A protein surface rich in glutamate and arginine is awkward to bind. Its charged groups are comfortable in water, so a binder that covers them must replace the hydrogen bonds it takes away, while also fitting whatever nonpolar surface lies between them. The site considered here, formed by helices and a neighboring strand of a GTP cyclohydrolase from Actinomycetes, posed this problem to a nanobody (VHH).

Target sequence: MFLLLLHYDDGVLGELDALIPEHYAYVDRHMEAGTFLLTARRDPRVGGVILADGTDRARIEEITAEDPFLRTGRVRYEIIAIEPTRSALAGITV

Starting nanobody: QVQLVETGGGLVQPGGSLRLSCAASGFTGPLPLSGWARQVPGKGLEWVSYIYSNGDIYYQDSVKGRFTISRDNAKSTVYLQMNSLKPEDTAVYYCATAGYDSERNILGLSWGQGTQVTVSS

Predicted complex (target, then binder):
């Protein structure tokens, strides 16, 4: 399982807002596939969070590169491998 | 250390052809996204073409049918074949890749130094 942290450069929010329809289409595609389990906007809006199922880091790197936000050149993904130990959410294998 | 090296730019007459190459090094795995952007004089940076690891390709409308992107995964190299070149294609062309930087634990775009393409009689 992976925790994906999105990091936005300063001053990019207007460009990201214009890409939101494409970004949500990307997110919805991977939620329907069962890969993305939760997505969230960070507060303050300096990035986002995605909880991703799977064990193949190379596949997660491919999936993150599909994000239209990445093509701005002003968004980065931090990819953190995690092992769930406890969960109150359905669909998380502990 | 991630490095991108572009080659193949130069001066060409209208209707001519050039092939750009970009060799990538310093990544720890396959490159999920590679492509070309250009800086046209008096304009901002614009995407020309990009290719995903699954084979999906984008072309800007003004280059469709004239430019072809391809890659050689064994050499970690992406190519842009530019045919039927026009004066409007004059720009600095930059290679860009999205790849995992293991030293920083991040995935983002990395850029080459740029190569000049000039289409003029």
């Amino acid at each position: 399982m992976f925790l994906l942290l999105l990091h936005y450069d300063d001053g990019v929010l207007g460009e990201l807002d214009a890409l939101i329809p494409e970004h949500y289409a990307y997110v919805d595609r991977h939620m329907e596939a069962g890969t993305f389990l939760l997505t969230a906007r960070r507060d303050p809006r300096v990035g986002g969070v995605i909880l991703a199922d799977g064990t193949d880091r190379a596949r997660i790197e491919e999936i993150t590169a599909e994000d239209p936000f990445l093509r701005t050149g002003r968004v980065r993904y931090e990819i953190i491998a995690i092992e769930p130990t406890r969960s109150a959410l359905a669909g998380i294998t502990v | 250390q991630v490095q991108l090296v572009e080659t193949g730019g130069g001066l060409v007459q209208p209707g001519g052809s050039l092939r750009l190459s970009c060799a990538a090094s310093g990544f720890t795995g396959p490159l999920p996204l590679s492509g070309w952007a250009r800086q046209v004089p008096g304009k901002g940076l614009e995407w020309v073409s990009y290719i995903y690891s699954n084979g999906d390709i984008y072309y800007q409308d003004s280059v469709k049918g004239r430019f072809t992107i391809s890659r050689d995964n064994a050499k970690s190299t992406v190519y842009l074949q530019m045919n039927s070149l026009k004066p409007e294609d004059t720009a600095v062309y930059y290679c860009a890749t999205a790849g995992y930087d293991s030293e920083r634990n991040i995935l983002g775009l990395s850029w080459g130094q740029g190569t000049q393409v000039t289409v003029s009689s």

All structures and outcomes below were predicted by computer, and none was tested experimentally. Residues are numbered sequentially along each chain, without an antibody numbering scheme.

In the starting model, the nanobody's framework residue W47 and CDR2 residues Y50 and Y52 gathered around target R71. CDR1 touched target A65, while CDR3 reached target E61 and L70 and paired with the backbone of target Y77. Each step made substitutions in the current lead, the best nanobody up to that point, and was compared with it.

## Step 1: P32Y+N105S+L107V

In CDR1, P32 rested on target A65. In CDR3, N105 only grazed the target around R57 and I79, while L107 lay against target E61 and L70 and made the backbone hydrogen bond to Y77. On this prediction, P32Y+N105S+L107V would make binding stronger.

Y32 spread over target E61, E62 and A65, hydrogen-bonding to E61 and the backbone of A58. S105 gained a backbone hydrogen bond with target I79. V107 kept its bond to target Y77 and sat on E61 and A65, and the neighboring binder residue I106 now touched target Y77. Tyrosine offers both a broad ring and a donor for a carboxylate, and valine suits an extended backbone, so several changes may have helped. All three were carried forward in the new lead.

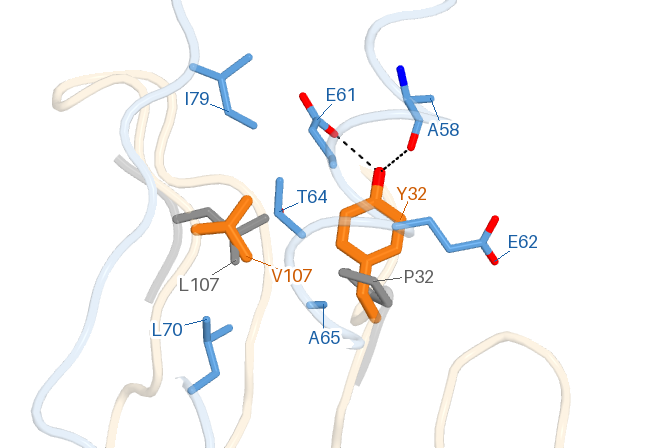
P32Y and L107V near target A58, E61, E62, A65 and L70, with old side chains in gray, new ones in orange and target residues in blue. These views use one predicted model apiece and draw its polar contacts as dashes; only those that persist from model to model count as bonds in the text.

## Step 2: Y32N+I106E+V107Y

Y32 covered the target helix at E61, I106 lay across target R76, Y77 and E78, and V107 fitted against target E61 and A65. With Y32N+I106E+V107Y in place, predicted binding was far weaker than for the current lead.

No reliable complex emerged. Asparagine lacks tyrosine's reach, glutamate could repel target E78, and a ring might crowd the space that held valine, but these possibilities could not be separated.

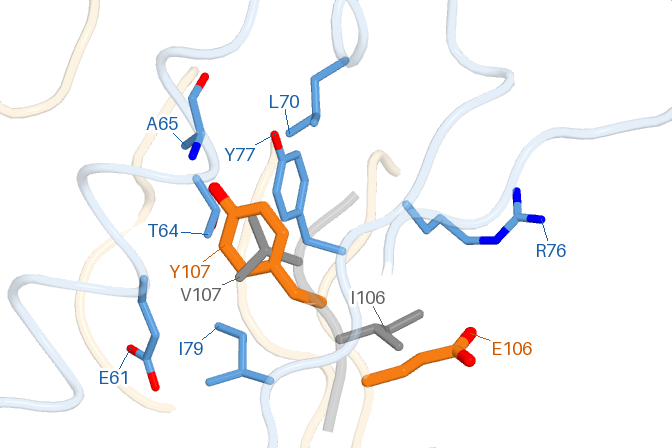
I106E and V107Y laid onto the lead's pose, near target E61, A65, L70, R76 and Y77.

## Step 3: Y100L+S105G+G108R

Within CDR3, Y100 hydrogen-bonded to target R57 and leaned on E61, S105 paired with target I79, and G108 skimmed target L70, V75 and R76. For Y100L+S105G+G108R, computed binding held about steady, and the lead was retained.

L100 still touched target E61 but lost the bond to R57. G105 preserved the pairing with target I79, which uses only main-chain atoms. R108 settled against target R76, while I106 lost touch with target Y77 and V107 with target A65. The gains and losses may have offset one another.

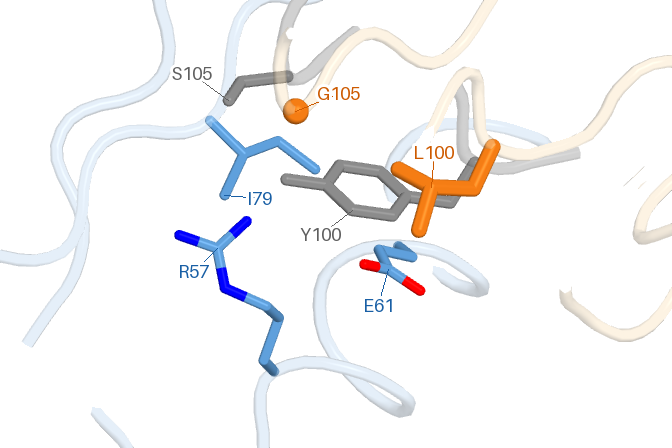
Y100L and S105G beside target R57, E61 and I79.

## Step 4: Y100F+S105G

These substitutions removed the hydroxyls of Y100, which bonded to target R57, and S105, whose backbone bonded to target I79. The predicted result for Y100F+S105G was a large loss of binding.

The variant could not be placed on the target with confidence. The lost contacts do not explain this well, since step 3 had tolerated both G105 and the absence of the bond to target R57. A substitution's effect may depend on its company.

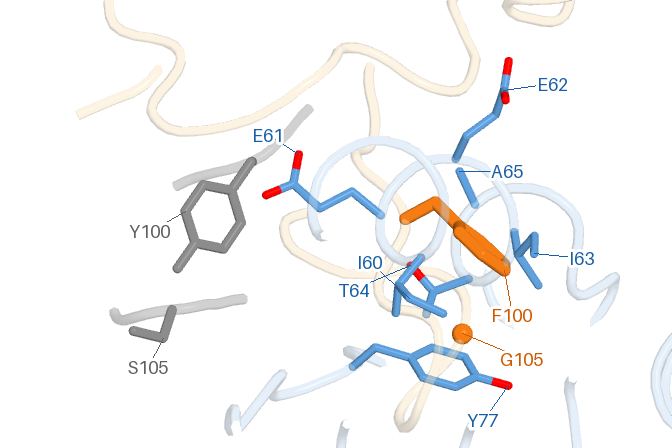
Y100F and S105G superimposed on the lead's pose, near target E61, E62, T64, A65 and Y77.

## Step 5: A98W+S105W

In CDR3, A98 was just within reach of target L70, and S105 ran alongside target I79. The A98W+S105W variant showed greatly reduced binding in the model and was dropped.

No dependable pose was found. Tryptophan is the largest side chain, and putting it in place of two small ones may have left the loop unable to lie against the target.

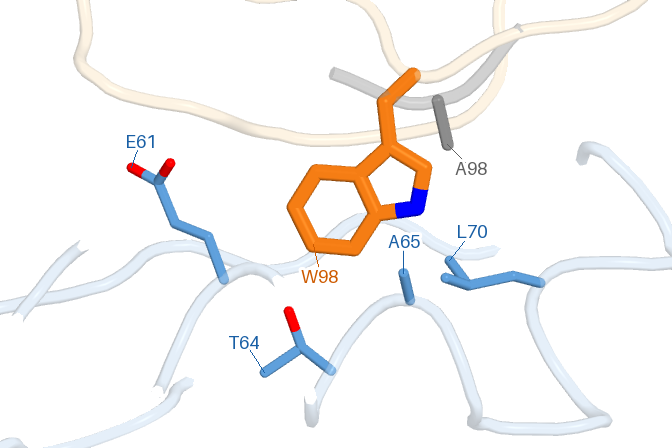
A98W near target E61, T64, A65 and L70.

## Step 6: Y32F+Y50T+S53R

Y32 hydrogen-bonded to target E61 and the A58 backbone. In CDR2, Y50 both lay against and bonded to target R71, and S53 bonded to target E62. By this prediction, Y32F+Y50T+S53R would weaken binding severely.

The model gave no trustworthy arrangement. Arginine might have seemed a good partner for target E62, but any benefit was probably outweighed by its bulk or by the loss of the tyrosines' interactions.

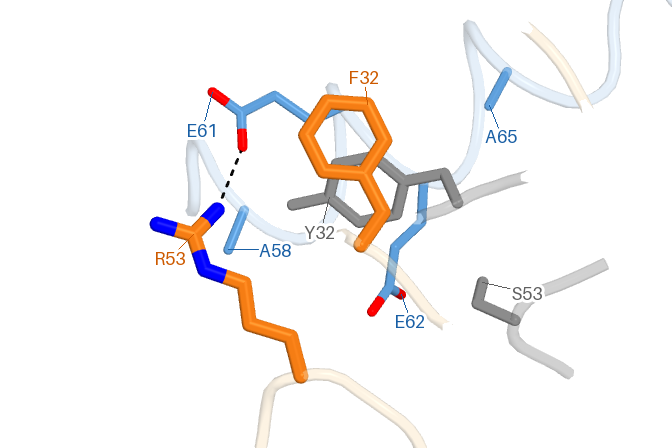
Y32F and S53R near target A58, E61, E62 and A65.

## Step 7: Y32N+Y100E+G108I

Y32 and Y100 both contacted target E61, while G108 passed lightly by target L70 and R76. With Y32N+Y100E+G108I, binding was expected to be much weaker than for the current lead.

The pose was too uncertain to read. A glutamate at binder position 100 could attract target R57, but it would also face the negative charge of E61. Shortening Y32 or stiffening the loop at G108 may have added to the cost.

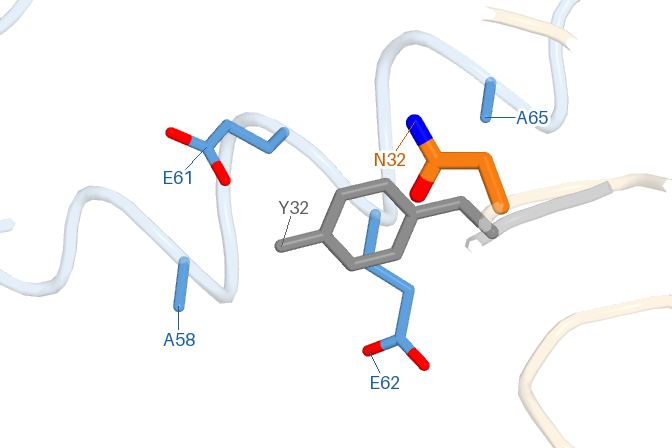
Y32N laid onto the lead's pose, beside target A58, E61, E62 and A65.

## Step 8: Y52F

Y52 in CDR2 rested on target E66 and hydrogen-bonded to R71. For Y52F, predicted binding was far lower, and the lead stayed as it was.

No convincing complex formed. Phenylalanine keeps the ring and lacks only the hydroxyl, so this single substitution suggested that the hydrogen bond to target R71 was an important anchor.

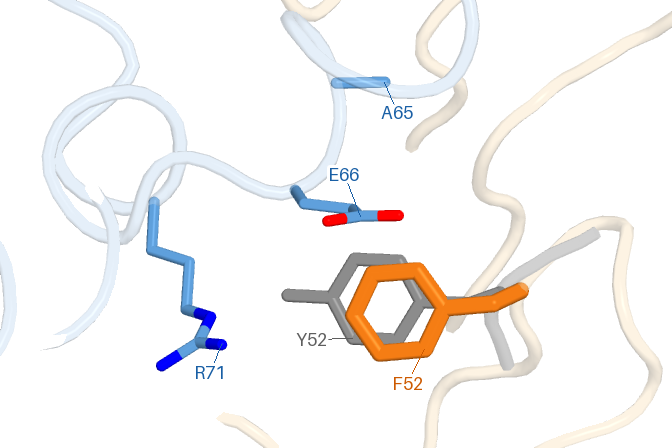
Y52F beside target A65, E66 and R71.

## Step 9: E103S

E103 in CDR3 had no consistent contact with the target. The computed verdict on E103S was essentially no change in binding, and it was not kept.

S103 made no lasting contact either. The position probably faced solvent, where either polar side chain would do.

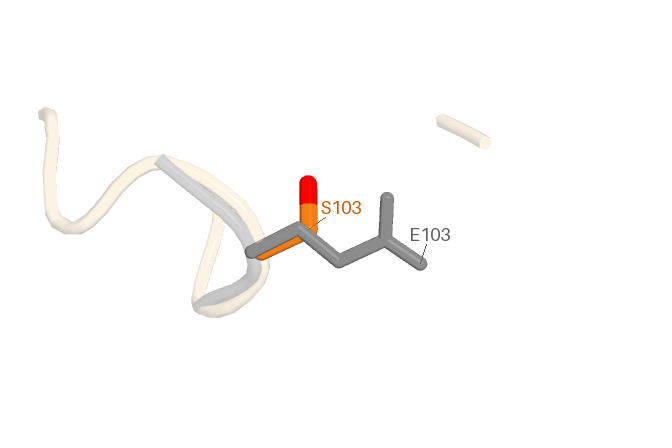
E103S, with no target residue close enough to be drawn.

## Step 10: L33W+S105F

L33 in CDR1 brushed target A65 and R71, and S105 held the backbone of target I79. The L33W+S105F variant showed reduced predicted binding and was set aside.

W33 pressed on target A65 and R71, and F105 on target H7, R76 and E78. However, the pairing with target I79 disappeared, as did the hydrogen bonds from W47 to the target R71 backbone, S53 to target E62 and Y100 to target R57. The larger rings appeared to gain surface contact by displacing well-aligned polar groups.

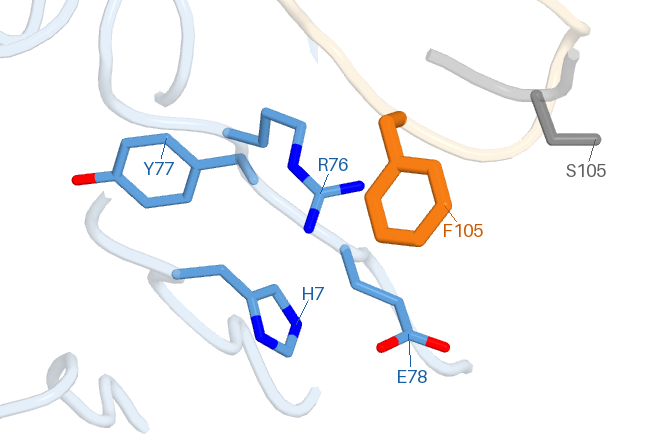
S105F near target H7, R76, Y77 and E78, with the lead laid onto the variant's pose.

## Step 11: L31I+G108E

L31 in CDR1 made no steady contact, and G108 lay at the fringe of target L70, V75 and R76. On this prediction, L31I+G108E would strengthen binding.

I31 remained off the interface, E108 only grazed target L70 and R76, and V107 lost its contact with target A65. These contacts do not explain the gain. Attraction between E108 and target R76, or a better-shaped loop, was possible, although no salt bridge was seen. Both substitutions entered the lead.

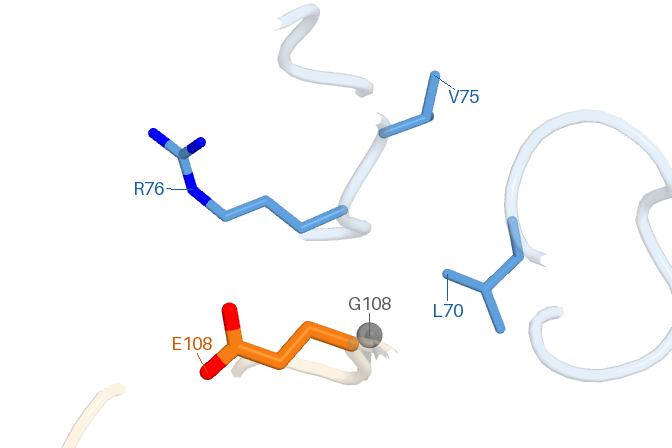
G108E near target L70, V75 and R76.

## Step 12: Y100F+S105N+L109F

Y100 bonded to target R57, S105 paired with target I79, and L109 in CDR3 lay against target R71 and G73. With Y100F+S105N+L109F in place, modelled binding was far weaker than for the current lead.

F100 kept only the contact with target E61, while N105 retained the I79 pairing and added bonds to target R57 and the I79 backbone. F109 moved onto target L70 and R71. V107 regained target A65 as Y32 lost it, and both W47 and Y52 lost their hydrogen bonds to target R71. Given step 8, disruption around that arginine was a likely cause, perhaps through crowding by F109.

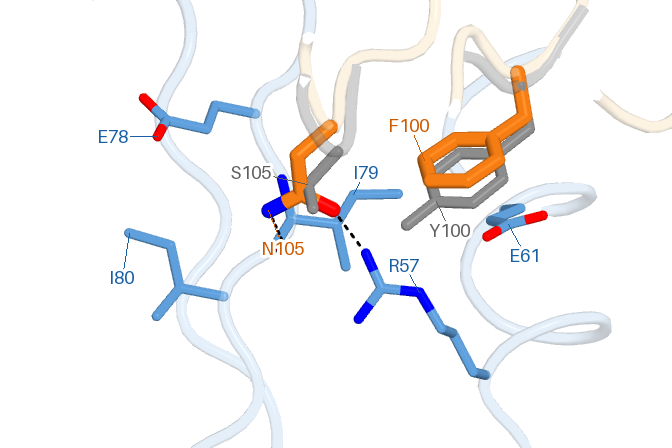
Y100F and S105N near target R57, E61, E78 and I79.

## Step 13: Y52R+I106F+V107T

Y52 bonded to target R71, I106 lay on target R76 and E78, and V107 touched target E61 and paired with Y77. For Y52R+I106F+V107T, expected binding was much lower, so the lead was unchanged.

The nanobody adopted a different pose. R52 touched target Y24 and formed a salt bridge with D28, F106 had no stable partner, and T107 only brushed target E22, A25, Y26 and R71. Replacing the partner of target R71 with another positive charge may have helped dislodge the original arrangement.

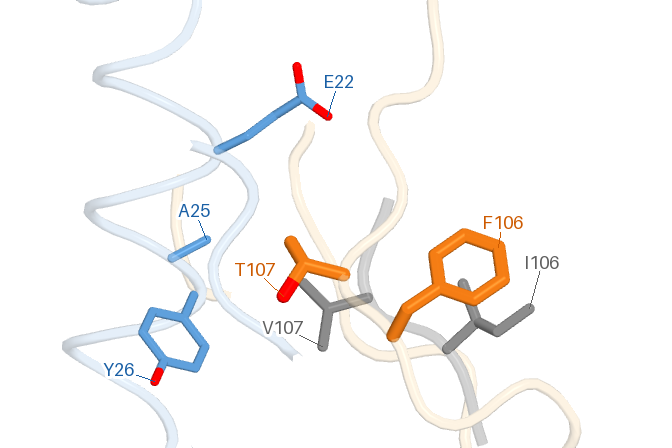
I106F and V107T with target E22, A25 and Y26, the lead being laid onto the variant's pose.

## Step 14: S53A+N54R+A98L

In this lead, CDR2 residues S53 and N54 made only glancing contact with target E62, as A98 did with target L70. The prediction for S53A+N54R+A98L was a heavy loss of binding, and the variant was discarded.

A53 had no steady contact. R54 formed a salt bridge with target E62 but also approached the like charge of target R59. L98 reached target A65 and L70, while V107 shifted from target E61 to A65. Repulsion or that shift may have outweighed the new contacts, though no single substitution could be blamed.

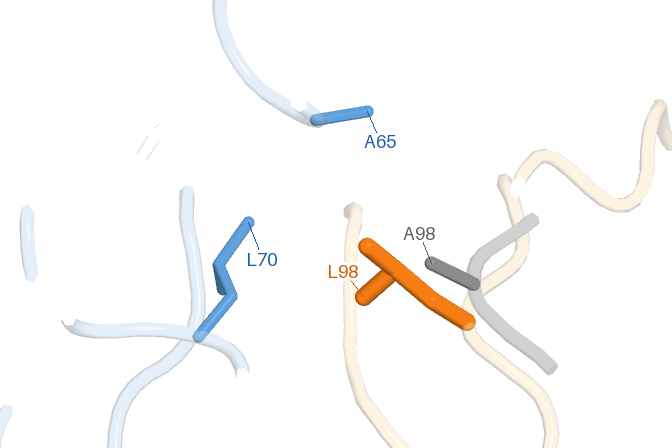
A98L beside target A65 and L70.

## Step 15: V107I+L109Y

V107 sat on target E61 with its backbone bonded to Y77, and L109 touched target R71 and G73. The V107I+L109Y variant showed sharply reduced computed binding and was not kept.

Its placement was unreliable. Both side chains grew, and, as in step 12, an aromatic ring at binder position 109 may have been too much for the space beside target R71.

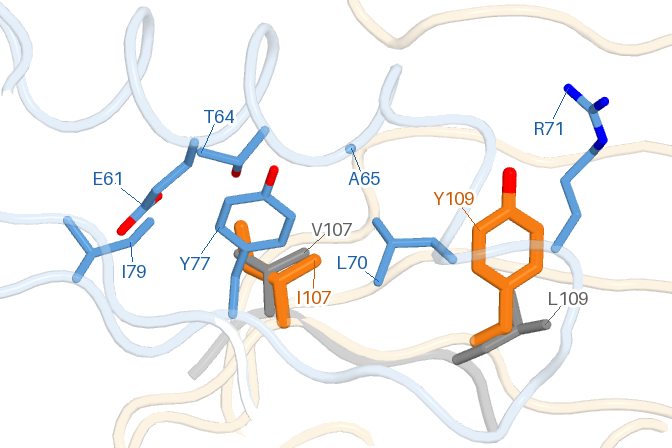
V107I and L109Y near target E61, A65, L70, R71 and Y77.

## Step 16: A98I

The methyl group of A98 scarcely reached target L70. On this prediction, A98I would make binding stronger.

I98 fitted against target A65 and L70, and V107 regained target A65 while keeping E61. Isoleucine probably filled a nonpolar gap that alanine had left open. Leucine had reached the same target residues in step 14, so that loss may have come from its different branching or from the accompanying CDR2 substitutions. A98I joined the lead.

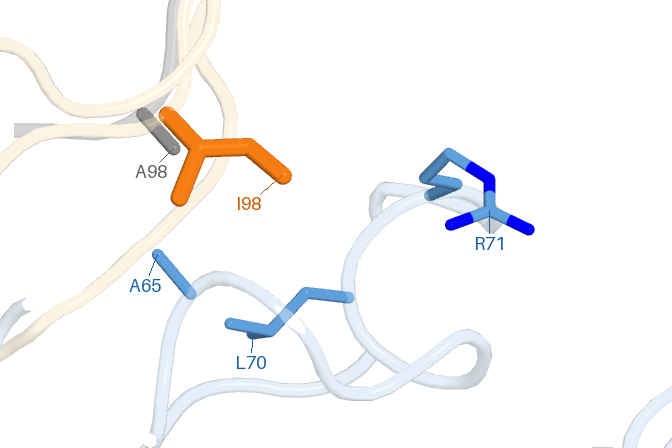
A98I beside target A65, L70 and R71.

## The final design

The best design carried L31I+P32Y+A98I+N105S+L107V+G108E. It had a confidently modelled interface and was predicted to bind far better than the starting nanobody.

Final nanobody: QVQLVETGGGLVQPGGSLRLSCAASGFTGPIYLSGWARQVPGKGLEWVSYIYSNGDIYYQDSVKGRFTISRDNAKSTVYLQMNSLKPEDTAVYYCATIGYDSERSIVELSWGQGTQVTVSS

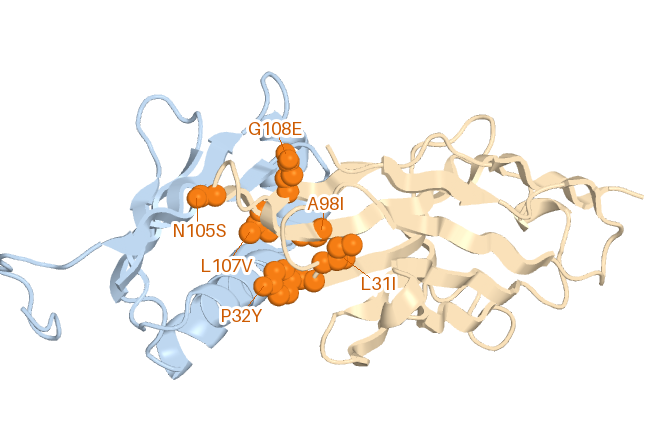
The final complex, with the target in pale blue, the nanobody in pale orange and the side chains that differ from the start as orange spheres.

## What this target wants

The predictions favored surrounding target R71 with the binder's W47, Y50 and Y52, the clearest evidence being for the Y52 hydroxyl. Along the acidic helix, they favored a tyrosine at binder position 32 that could both cover and hydrogen-bond to target E61. Y100 linked target E61 and R57, although leucine was tolerated there in one combination.

The nonpolar patch at target A65 and L70 suited medium, branched side chains, with isoleucine at binder position 98 and valine at 107. The target strand was held through backbone bonds from binder positions 105 and 107 to I79 and Y77. Small residues served at 105, with I106 lying over target R76 and E78 and L109 against target R71 and G73. I31 and E108 helped as a pair for unclear reasons.

The predictions disfavored variants that put aromatic bulk at binder positions 98, 105, 106, 107 or 109, replaced Y32, carried F100 or added arginine to CDR2, though these were all tried only in combinations. New contacts, even salt bridges, were no guarantee of better predicted binding, and the designs that advanced kept the hydrogen bonds to target R71 and the backbone pairing along the strand.